The target is ferrous iron transport protein A from Bacteria candidate phyla.

Target sequence: MKGWKRFQKILTKEPRLFFMEKRMKLTDLRQGEKAKVLSLFGGANFVCKVKNMGITEECFIEVLKNDGRGPLIIKQDGSKIVIGRMMASRIEVEKL

Starting minibinder sequence: PNFTEEQKELVDELINIAENAKLKEYFDLAERFSRLLRKAGMSPGMILVVLRAAKIVIKESEA

In silico complex, binder last:
Amino acid sequence: MKGWKRFQKILTKEPRLFFMEKRMKLTDLRQGEKAKVLSLFGGANFVCKVKNMGITEECFIEVLKNDGRGPLIIKQDGSKIVIGRMMASRIEVEKL
Amino acid sequence: PNFTEEQKELVDELINIAENAKLKEYFDLAERFSRLLRKAGMSPGMILVVLRAAKIVIKESEA
């Protein structure tokens, strides 16, 4: 398990991997940037609404449009999703 | 942290692929292995650690 041994060495050499913060709001991503969804910050109605759009924790997304003013367009699992800035500001992601 | 044998095999495979991968391939690898590791019972937090390690490997290979 050559790759496993290398992974273990990286863990001992780079202990900050456990604490590296790449957490951002979805609104902070630029066009072409890709990310993994970490958290949805809101009440049950908000969370339900976002999940019905196809955005869930651990899903992977790409930002297709973010001009800083209007809604964002993201790509998720081959589909385009239009999401307003207020909703997007409550979605935490890790940029990949 | 304790890893199951299935989790170790998945991490091993990912890192071996990453040694010969380009950065442009990282997103697809990250997405694929995130799903596999989650199915194998790895926590979301630990999956992120694994993905970050794979990115380091890719960057080292491109240098």
């Amino acid at each position: 398990m050559k790759g496993w041994k290398r992974f273990q060495k990286i863990l001992t050499k780079e202990p900050r991997l456990f604490f590296m913060e790449k957490r951002m709001k979805l609104t902070d991503l630029r066009q072409g940037e890709k990310a993994k969804v970490l958290s949805l910050f809101g009440g049950a109605n908000f969370v339900c609404k976002v999940k019905n759009m196809g955005i869930t924790e651990e899903c992977f997304i790409e930002v297709l449009k973010n001009d800083g003013r209007g809604p964002l367009i993201i790509k998720q699992d081959g589909s385009k999703i239009v999401i307003g800035r207020m909703m997007a500001s409550r979605i935490e992601v890790e940029k990949l | 942290p304790n890893f199951t044998e299935e989790q170790k095999e998945l991490v091993d495979e990912l890192i071996n692929i990453a040694e010969n991968a380009k950065l442009k391939e990282y997103f697809d690898l990250a997405e694929r292995f995130s799903r596999l590791l989650r199915k194998a019972g790895m926590s979301p937090g630990m999956i992120l650690v694994v993905l970050r390690a794979a990115k380091i490997v890719i960057k080292e290979s491109e240098a």

All structures and outcomes here are computed predictions, and none has been confirmed by experiment.

## Candidate 1

Asp12, in the binder's first helix, lies against target Met1, Gly3 and Trp4 and hydrogen-bonds to the backbone from Lys2 to Trp4. What does p.Asp12Gly do?

Prediction: The candidate comes out level with the starting design, which remains the parent sequence. Gly12 only grazes target Gly3 and Trp4, so the aspartate's hydrogen bonds appear dispensable in this setting.

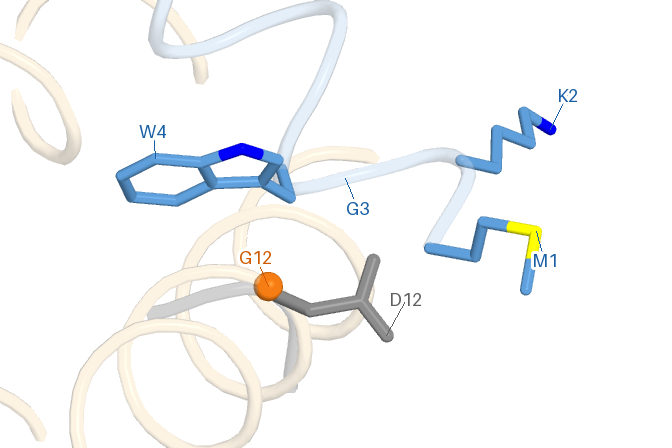
The edit p.Asp12Gly beside target Met1 to Trp4, with the old side chain gray, the new one orange and target residues blue. The close-ups each come from a single predicted structure, whose polar contacts are dashed; the text counts only contacts that most of the models share.

## Candidate 2

In the binder's second helix, Glu31 rests on target Phe60. Does removing its charge with p.Glu31Gln matter?

Prediction: The model sees essentially no change, and the edit is set aside. Gln31 rests on the same ring, suggesting that this contact does not need a charge.

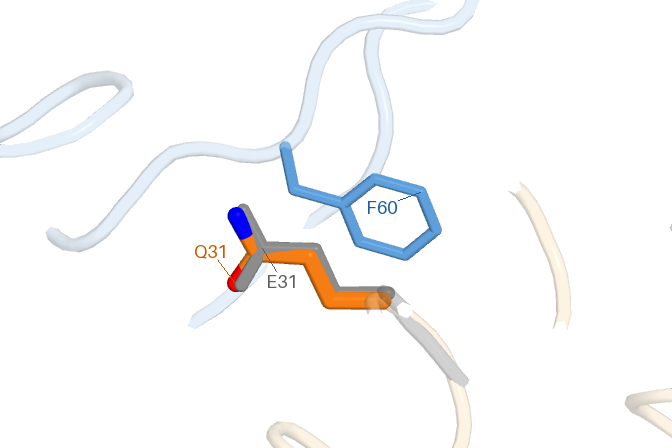
The edit p.Glu31Gln beside target Phe60.

## Candidate 3

Binder Glu9, in the first helix, grazes target Met1, while Ser34, in the second, hydrogen-bonds to target Lys36 and touches Phe60. How do p.Glu9Tyr and p.Ser34Lys fare together?

Prediction: The pair comes out behind and is dropped. Tyr9 remains peripheral, Lys34 finds no lasting partner, and the binder shifts, taking its Phe27 off target Lys34 and Phe60. Repulsion between the new lysine and target Lys36 is plausible, though neither edit is isolated.

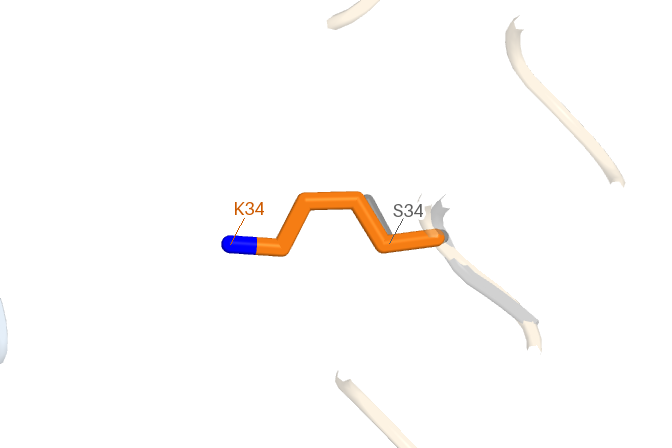
The edit p.Ser34Lys, with the old and new binders overlaid.

## Candidate 4

Lys55, in the binder's third helix, only brushes target Leu96. What follows from p.Lys55Gln?

Prediction: By the model, this candidate is less likely to bind, so Lys55 stays. Gln55 has no stable contact, and binder Ser34 loses its hydrogen bond to target Lys36 while binder Ile56 leaves target Leu17. The positive charge may help near Leu96, where the target chain ends.

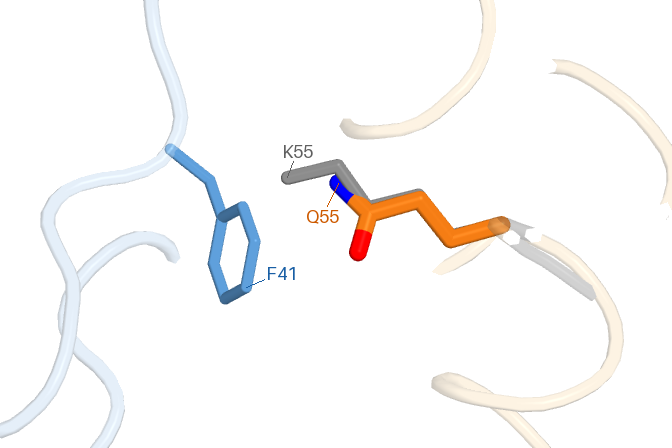
The edit p.Lys55Gln in overlaid binders, with target Phe41.

## Candidate 5

Binder Leu48, in the third helix, sits against target Glu94. How does p.Leu48Met compare?

Prediction: It comes out ahead, and Met48 enters the parent sequence. The methionine reaches target Lys36 as well as Glu94, although binder Ser34 gives up its hydrogen bond to that lysine. A longer, flexible side chain probably fits better along the carbon stretches of these charged residues.

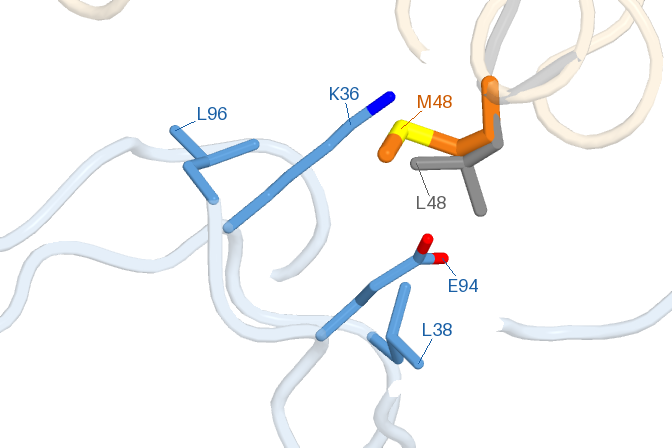
The edit p.Leu48Met among target Lys36, Leu38, Glu94 and Leu96.

## Candidate 6

Binder Met48 now spans target Lys36 and Glu94. What happens with the shorter, polar side chain of p.Met48Asn?

Prediction: The candidate falls behind, and Met48 is kept. Asn48 hydrogen-bonds to target Lys36 but no longer lies against Glu94, while binder Arg52 gains a salt bridge to target Glu21. These polar links apparently cannot replace the methionine's packing.

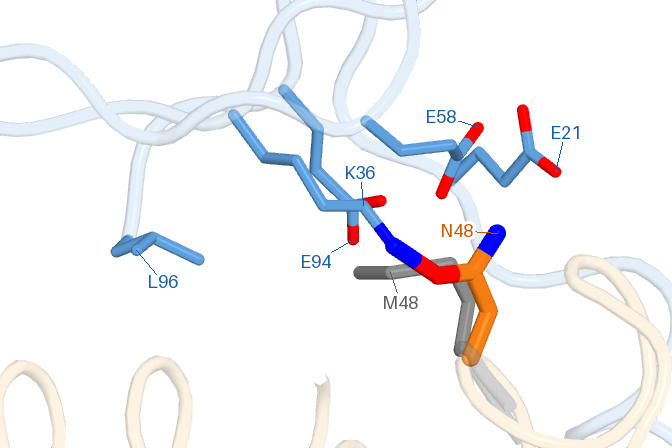
The edit p.Met48Asn with target Glu21, Lys36, Glu58, Glu94 and Leu96.

## Candidate 7

Binder Val11, in the first helix, meets target Trp4 and Phe7, and binder Glu31 meets target Phe60. What is the effect of p.Val11Ile with p.Glu31Gln?

Prediction: The model finds the pair more likely to bind, and both edits are carried forward. Each residue keeps its partners, and binder Arg52 now touches target Glu21. Since p.Glu31Gln alone is neutral in the starting design, Ile11 is the likelier contributor, perhaps filling more space against the aromatic rings.

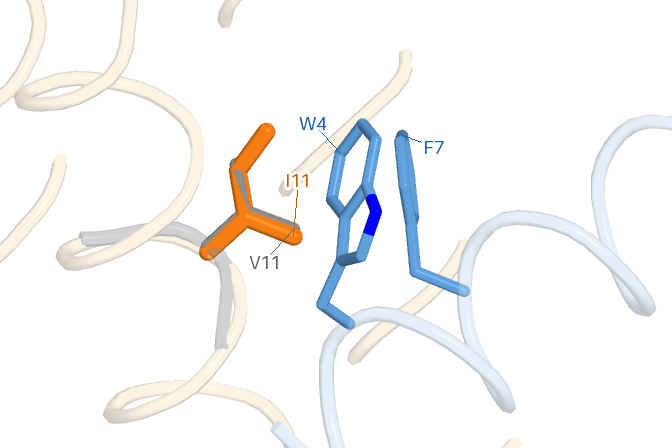
The edit p.Val11Ile beside target Trp4 and Phe7.

## Candidate 8

Phe3, in the binder's opening loop, contacts target Trp4 and Phe7, while Ile15, in its first helix, contacts target Gly3 and Arg6. How do p.Phe3Met and p.Ile15Arg fare?

Prediction: They come out far behind and are discarded. The model cannot place this binder reliably, so no new contacts can be read. Losing an aromatic ring, bringing a positive charge near target Arg6, or both could be responsible.

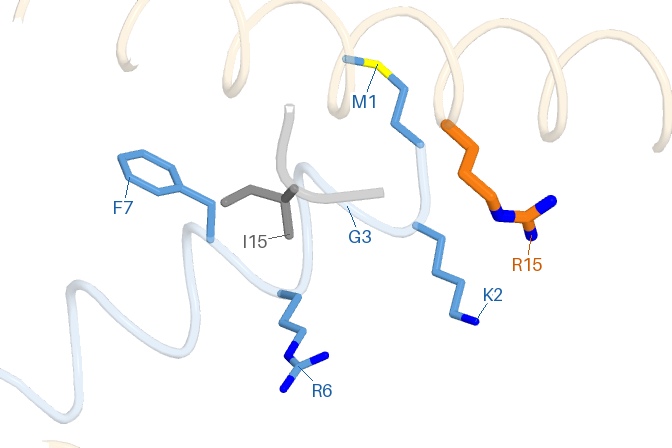
The edit p.Ile15Arg laid onto the parent sequence's pose, with target Gly3, Arg6 and Phe7.

## Candidate 9

Pro44, early in the binder's third helix, touches target Glu58. What does p.Pro44Tyr bring?

Prediction: Binding is less likely by the model, so Pro44 remains. Tyr44 touches the same glutamate, and the contacts do not explain the decline. Proline's rigid ring may suit the start of this helix.

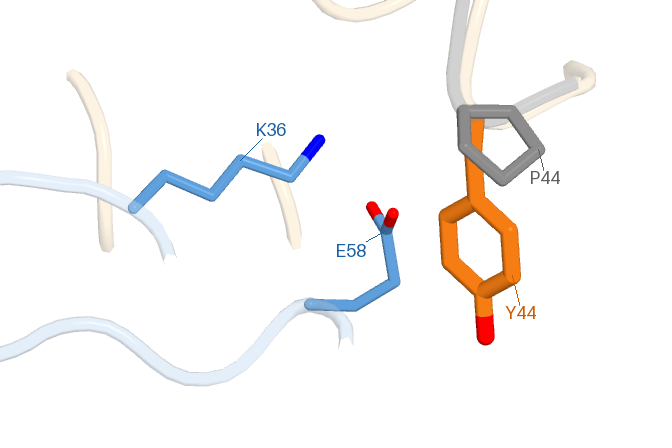
The edit p.Pro44Tyr near target Lys36 and Glu58.

## Candidate 10

Binder Lys8 lies on target Trp4, binder Asp12 bonds to the target's opening backbone, and binder Ser34 touches target Phe60. What comes of combining p.Lys8Phe, p.Asp12Asn and p.Ser34Gln?

Prediction: The combination lands far behind and is not kept. Phe8 contacts target Met1 and Trp4, Asn12 bonds to the backbone of target Met1, Gly3 and Trp4, and Gln34 bonds to that of target Glu58. Elsewhere, binder Met48 leaves target Glu94, and binder Arg52 leaves target Met20 and Glu21. Those losses may outweigh the gains, but no single edit can be blamed.

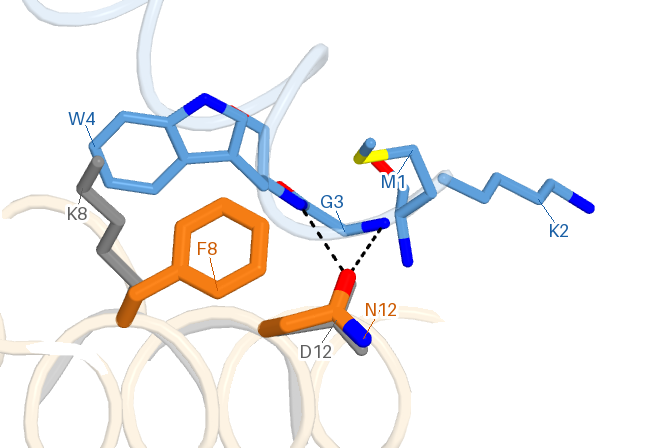
The edits p.Asp12Asn and p.Lys8Phe beside target Met1 to Trp4.

## Candidate 11

Arg38, in the binder's second helix, forms a salt bridge with target Glu58. Does p.Arg38Asn change the outlook?

Prediction: The result is about even, and the parent sequence keeps Arg38. Asn38 makes no persistent contact, which suggests that the bridge adds little, as is common for charge pairs exposed to water.

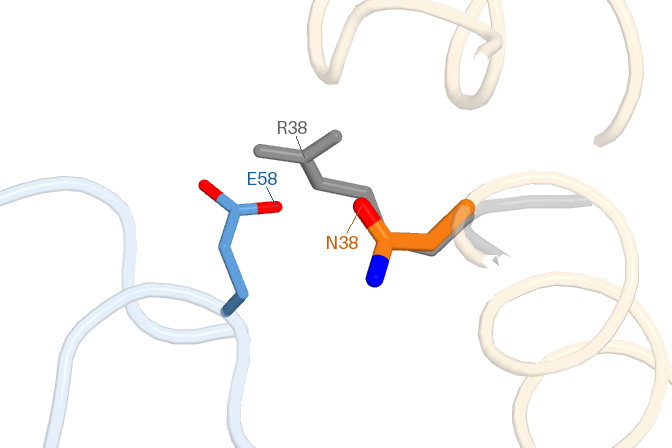
The edit p.Arg38Asn with target Glu58.

## Candidate 12

Binder Pro44 still rests against target Glu58. How does a branched hydrophobic residue do there, with p.Pro44Ile?

Prediction: It comes out behind and is dropped. Ile44 keeps the contact, and binder Arg38 also packs against that glutamate. With tyrosine and isoleucine both trailing, proline's effect on the backbone seems a better explanation than its contacts.

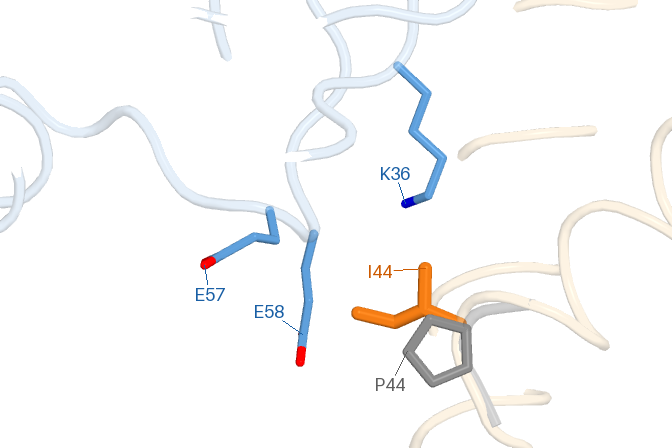
The edit p.Pro44Ile near target Lys36, Glu57 and Glu58.

## Candidate 13

Binder Ser34 touches only target Phe60 in the parent sequence. What happens when p.Ser34Tyr enlarges it?

Prediction: This candidate is more likely to bind, by the model, and becomes the parent sequence. Tyr34 lies against target Lys36, Glu58 and Phe60 and hydrogen-bonds to Glu58. The ring probably covers surface that serine cannot reach, enough to offset binder Pro44 leaving target Glu58 and binder Arg52 leaving target Met20 and Glu21.

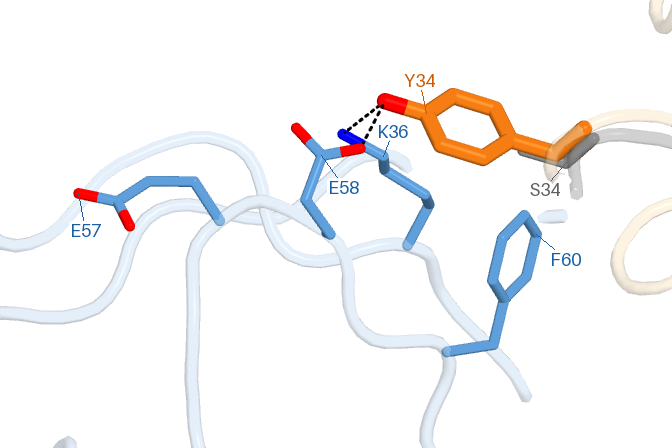
The edit p.Ser34Tyr among target Lys36, Glu57, Glu58 and Phe60.

## Candidate 14

Ala30, in the binder's second helix, is just within reach of target Phe60. What does p.Ala30Glu do?

Prediction: The candidate comes out far behind, so Ala30 stays. The binder shifts, pairing its Glu30 with target Lys25 and its Tyr34 and Arg38 with target Asp28. Binder Tyr26 leaves target Leu96, and binder Phe27 leaves target Lys34 and Phe60. A charge is probably poorly tolerated beside the original hydrophobic patch.

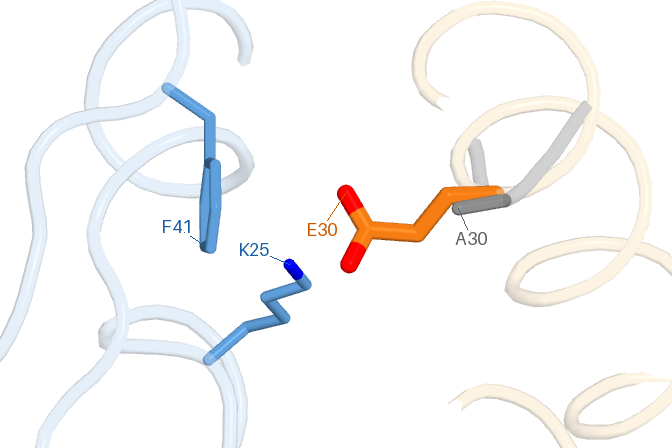
The edit p.Ala30Glu in overlaid binders, with target Lys25 and Phe41.

## Candidate 15

Binder Asp12 still hydrogen-bonds to the target backbone from Lys2 to Trp4. How does p.Asp12Tyr fare?

Prediction: The model rates it far less likely to bind, and Asp12 is retained. Tyr12 contacts only target Met1, binder Asn16 loses its bond to target Gly3, and binder Ile15 and Glu19 stop packing against target Arg6. Given that glycine is tolerated in the starting design, bulk is a likelier problem than the loss of aspartate's bonds.

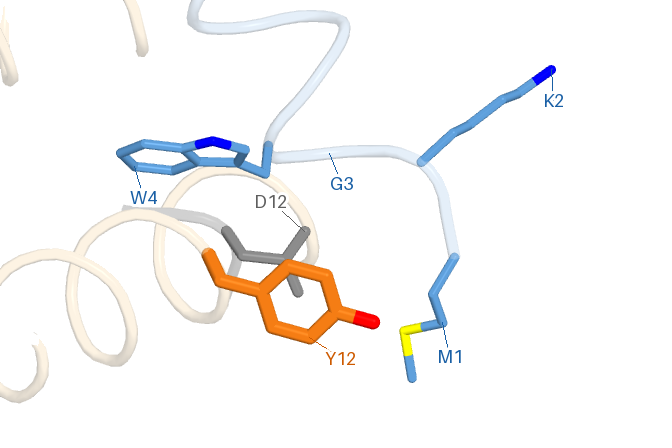
The edit p.Asp12Tyr beside target Met1 to Trp4.

## Candidate 16

Binder Asp12 meets the target's opening residues, binder Glu19 forms a salt bridge from the first helix to target Arg6, and binder Lys55 now bonds to the backbone of target Leu96. What follows from p.Asp12Gly, p.Glu19Gln and p.Lys55Asp?

Prediction: Together they fall far behind, and none is kept. Gly12 skims target Gly3 and Trp4, Gln19 holds target Arg6 by a hydrogen bond instead of a salt bridge, and Asp55 has no stable partner. The earlier decline with Gln55 makes the charge reversal a suspect, though the other edits may add to the cost.

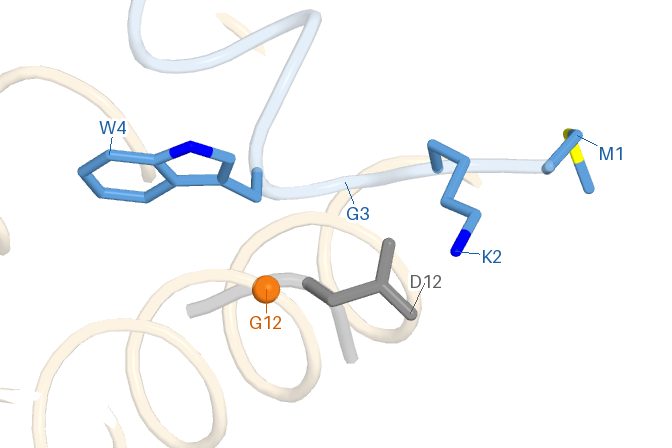
The edit p.Asp12Gly with target Met1, Lys2, Gly3 and Trp4.

## Candidate 17

Binder Ala30 grazes target Phe60, and binder Val49, in the third helix, sits against target Leu17 and Phe18. What is the effect of p.Ala30Leu with p.Val49Tyr?

Prediction: The pair comes out behind and is set aside. Leu30 reaches target Phe60 and Leu96, while Tyr49 adds target Phe7, Leu11 and Glu14 and bonds to the backbone of Ile10 and Glu14. However, binder Tyr26 and Lys55 lose their hold on target Leu96. Either larger residue may gain its contacts by displacing others.

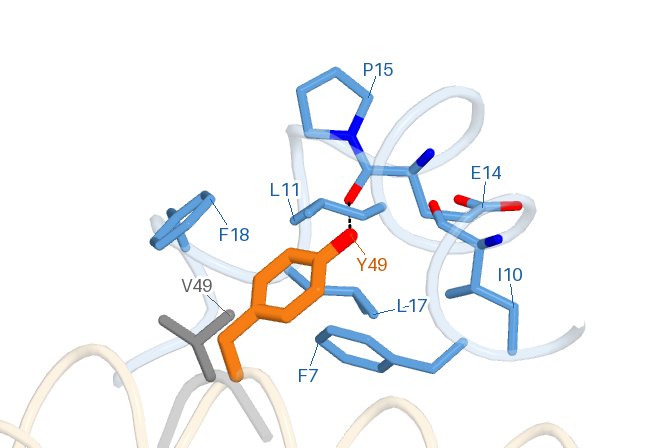
The edit p.Val49Tyr among target Phe7, Ile10, Leu11, Glu14, Leu17 and Phe18.

## Candidate 18

Binder Ile15 touches target Gly3 and Arg6. Binder Tyr26, in the second helix, lies on target Leu96, whose backbone bonds to binder Lys55. How do p.Ile15Met, p.Tyr26Trp and p.Lys55Arg fare together?

Prediction: They come out ahead, and all join the parent sequence. Met15 contacts target Gly3 and Phe7, Trp26 stays on target Leu96, and Arg55 only brushes that leucine. Binder Arg52 regains target Met20, and binder Ile56 reaches target Ile10. Better hydrophobic packing with the charge preserved may explain the gain, but the credit cannot be divided among the edits.

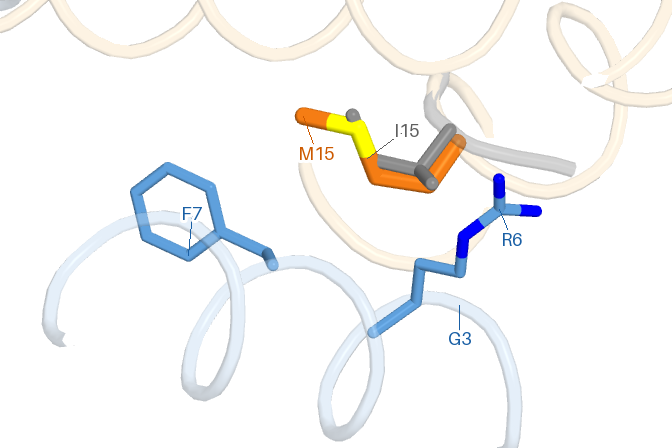
The edit p.Ile15Met beside target Gly3, Arg6 and Phe7.

## Candidate 19

Binder Asp12 bonds to the target's opening backbone, binder Tyr34 bonds to target Glu58, and binder Leu51, in the third helix, skims target Phe60. What results from p.Asp12Lys, p.Tyr34Phe and p.Leu51Phe?

Prediction: By the model, binding is far less likely, and the parent sequence stands. Lys12 touches target Met1 and Trp4 without the backbone bonds, Phe34 keeps the ring's packing without its hydrogen bond, and Phe51 remains marginal. Binder Arg38 also loses its bridge to target Glu58. Lysine may be ill suited to the partially positive start of the target's helix, although its effect is not isolated.

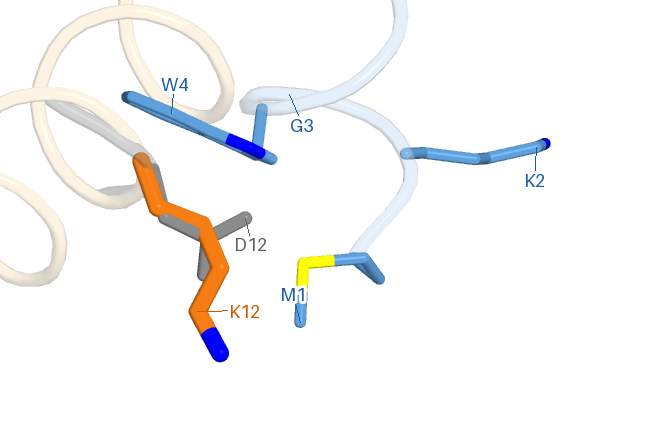
The edit p.Asp12Lys beside target Met1 to Trp4.

## What the predictions favor

The best design is candidate 18, which comes out far ahead of the start in the prediction. It carries p.Val11Ile, p.Ile15Met, p.Tyr26Trp, p.Glu31Gln, p.Ser34Tyr, p.Leu48Met and p.Lys55Arg, and its interface is modelled with confidence.

Final sequence: PNFTEEQKELIDELMNIAENAKLKEWFDLAQRFYRLLRKAGMSPGMIMVVLRAARIVIKESEA

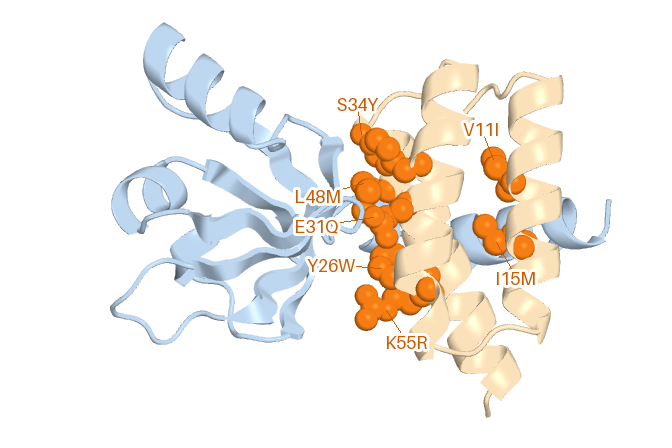
The whole final complex, with the target pale blue, the binder pale orange and side chains that differ from the start as orange spheres.

The predictions favor hydrophobic cover of two target regions. On the helical region, binder Phe3, Ile11 and Met15 gather around target Trp4 and Phe7, while binder Met46, Val49 and Ile56 cover target Leu17 and Phe18. On the other, binder Trp26 and Phe27 cover target Leu96 and Phe60. The clearest individual gains lie beside this patch: an aromatic ring able to hydrogen-bond at binder position 34, and a long, flexible, nonpolar side chain at 48.

Around these regions, the model favors a binder with a small residue such as aspartate at 12, proline at 44 and, apparently, a positive charge at 55. The charges at binder positions 31 and 38 seem to matter little. The predictions argue against bulk at 12, a negative charge at 30 and a short polar residue at 48, and against enlarging 30 and 49 together, where added contacts come at the expense of existing ones.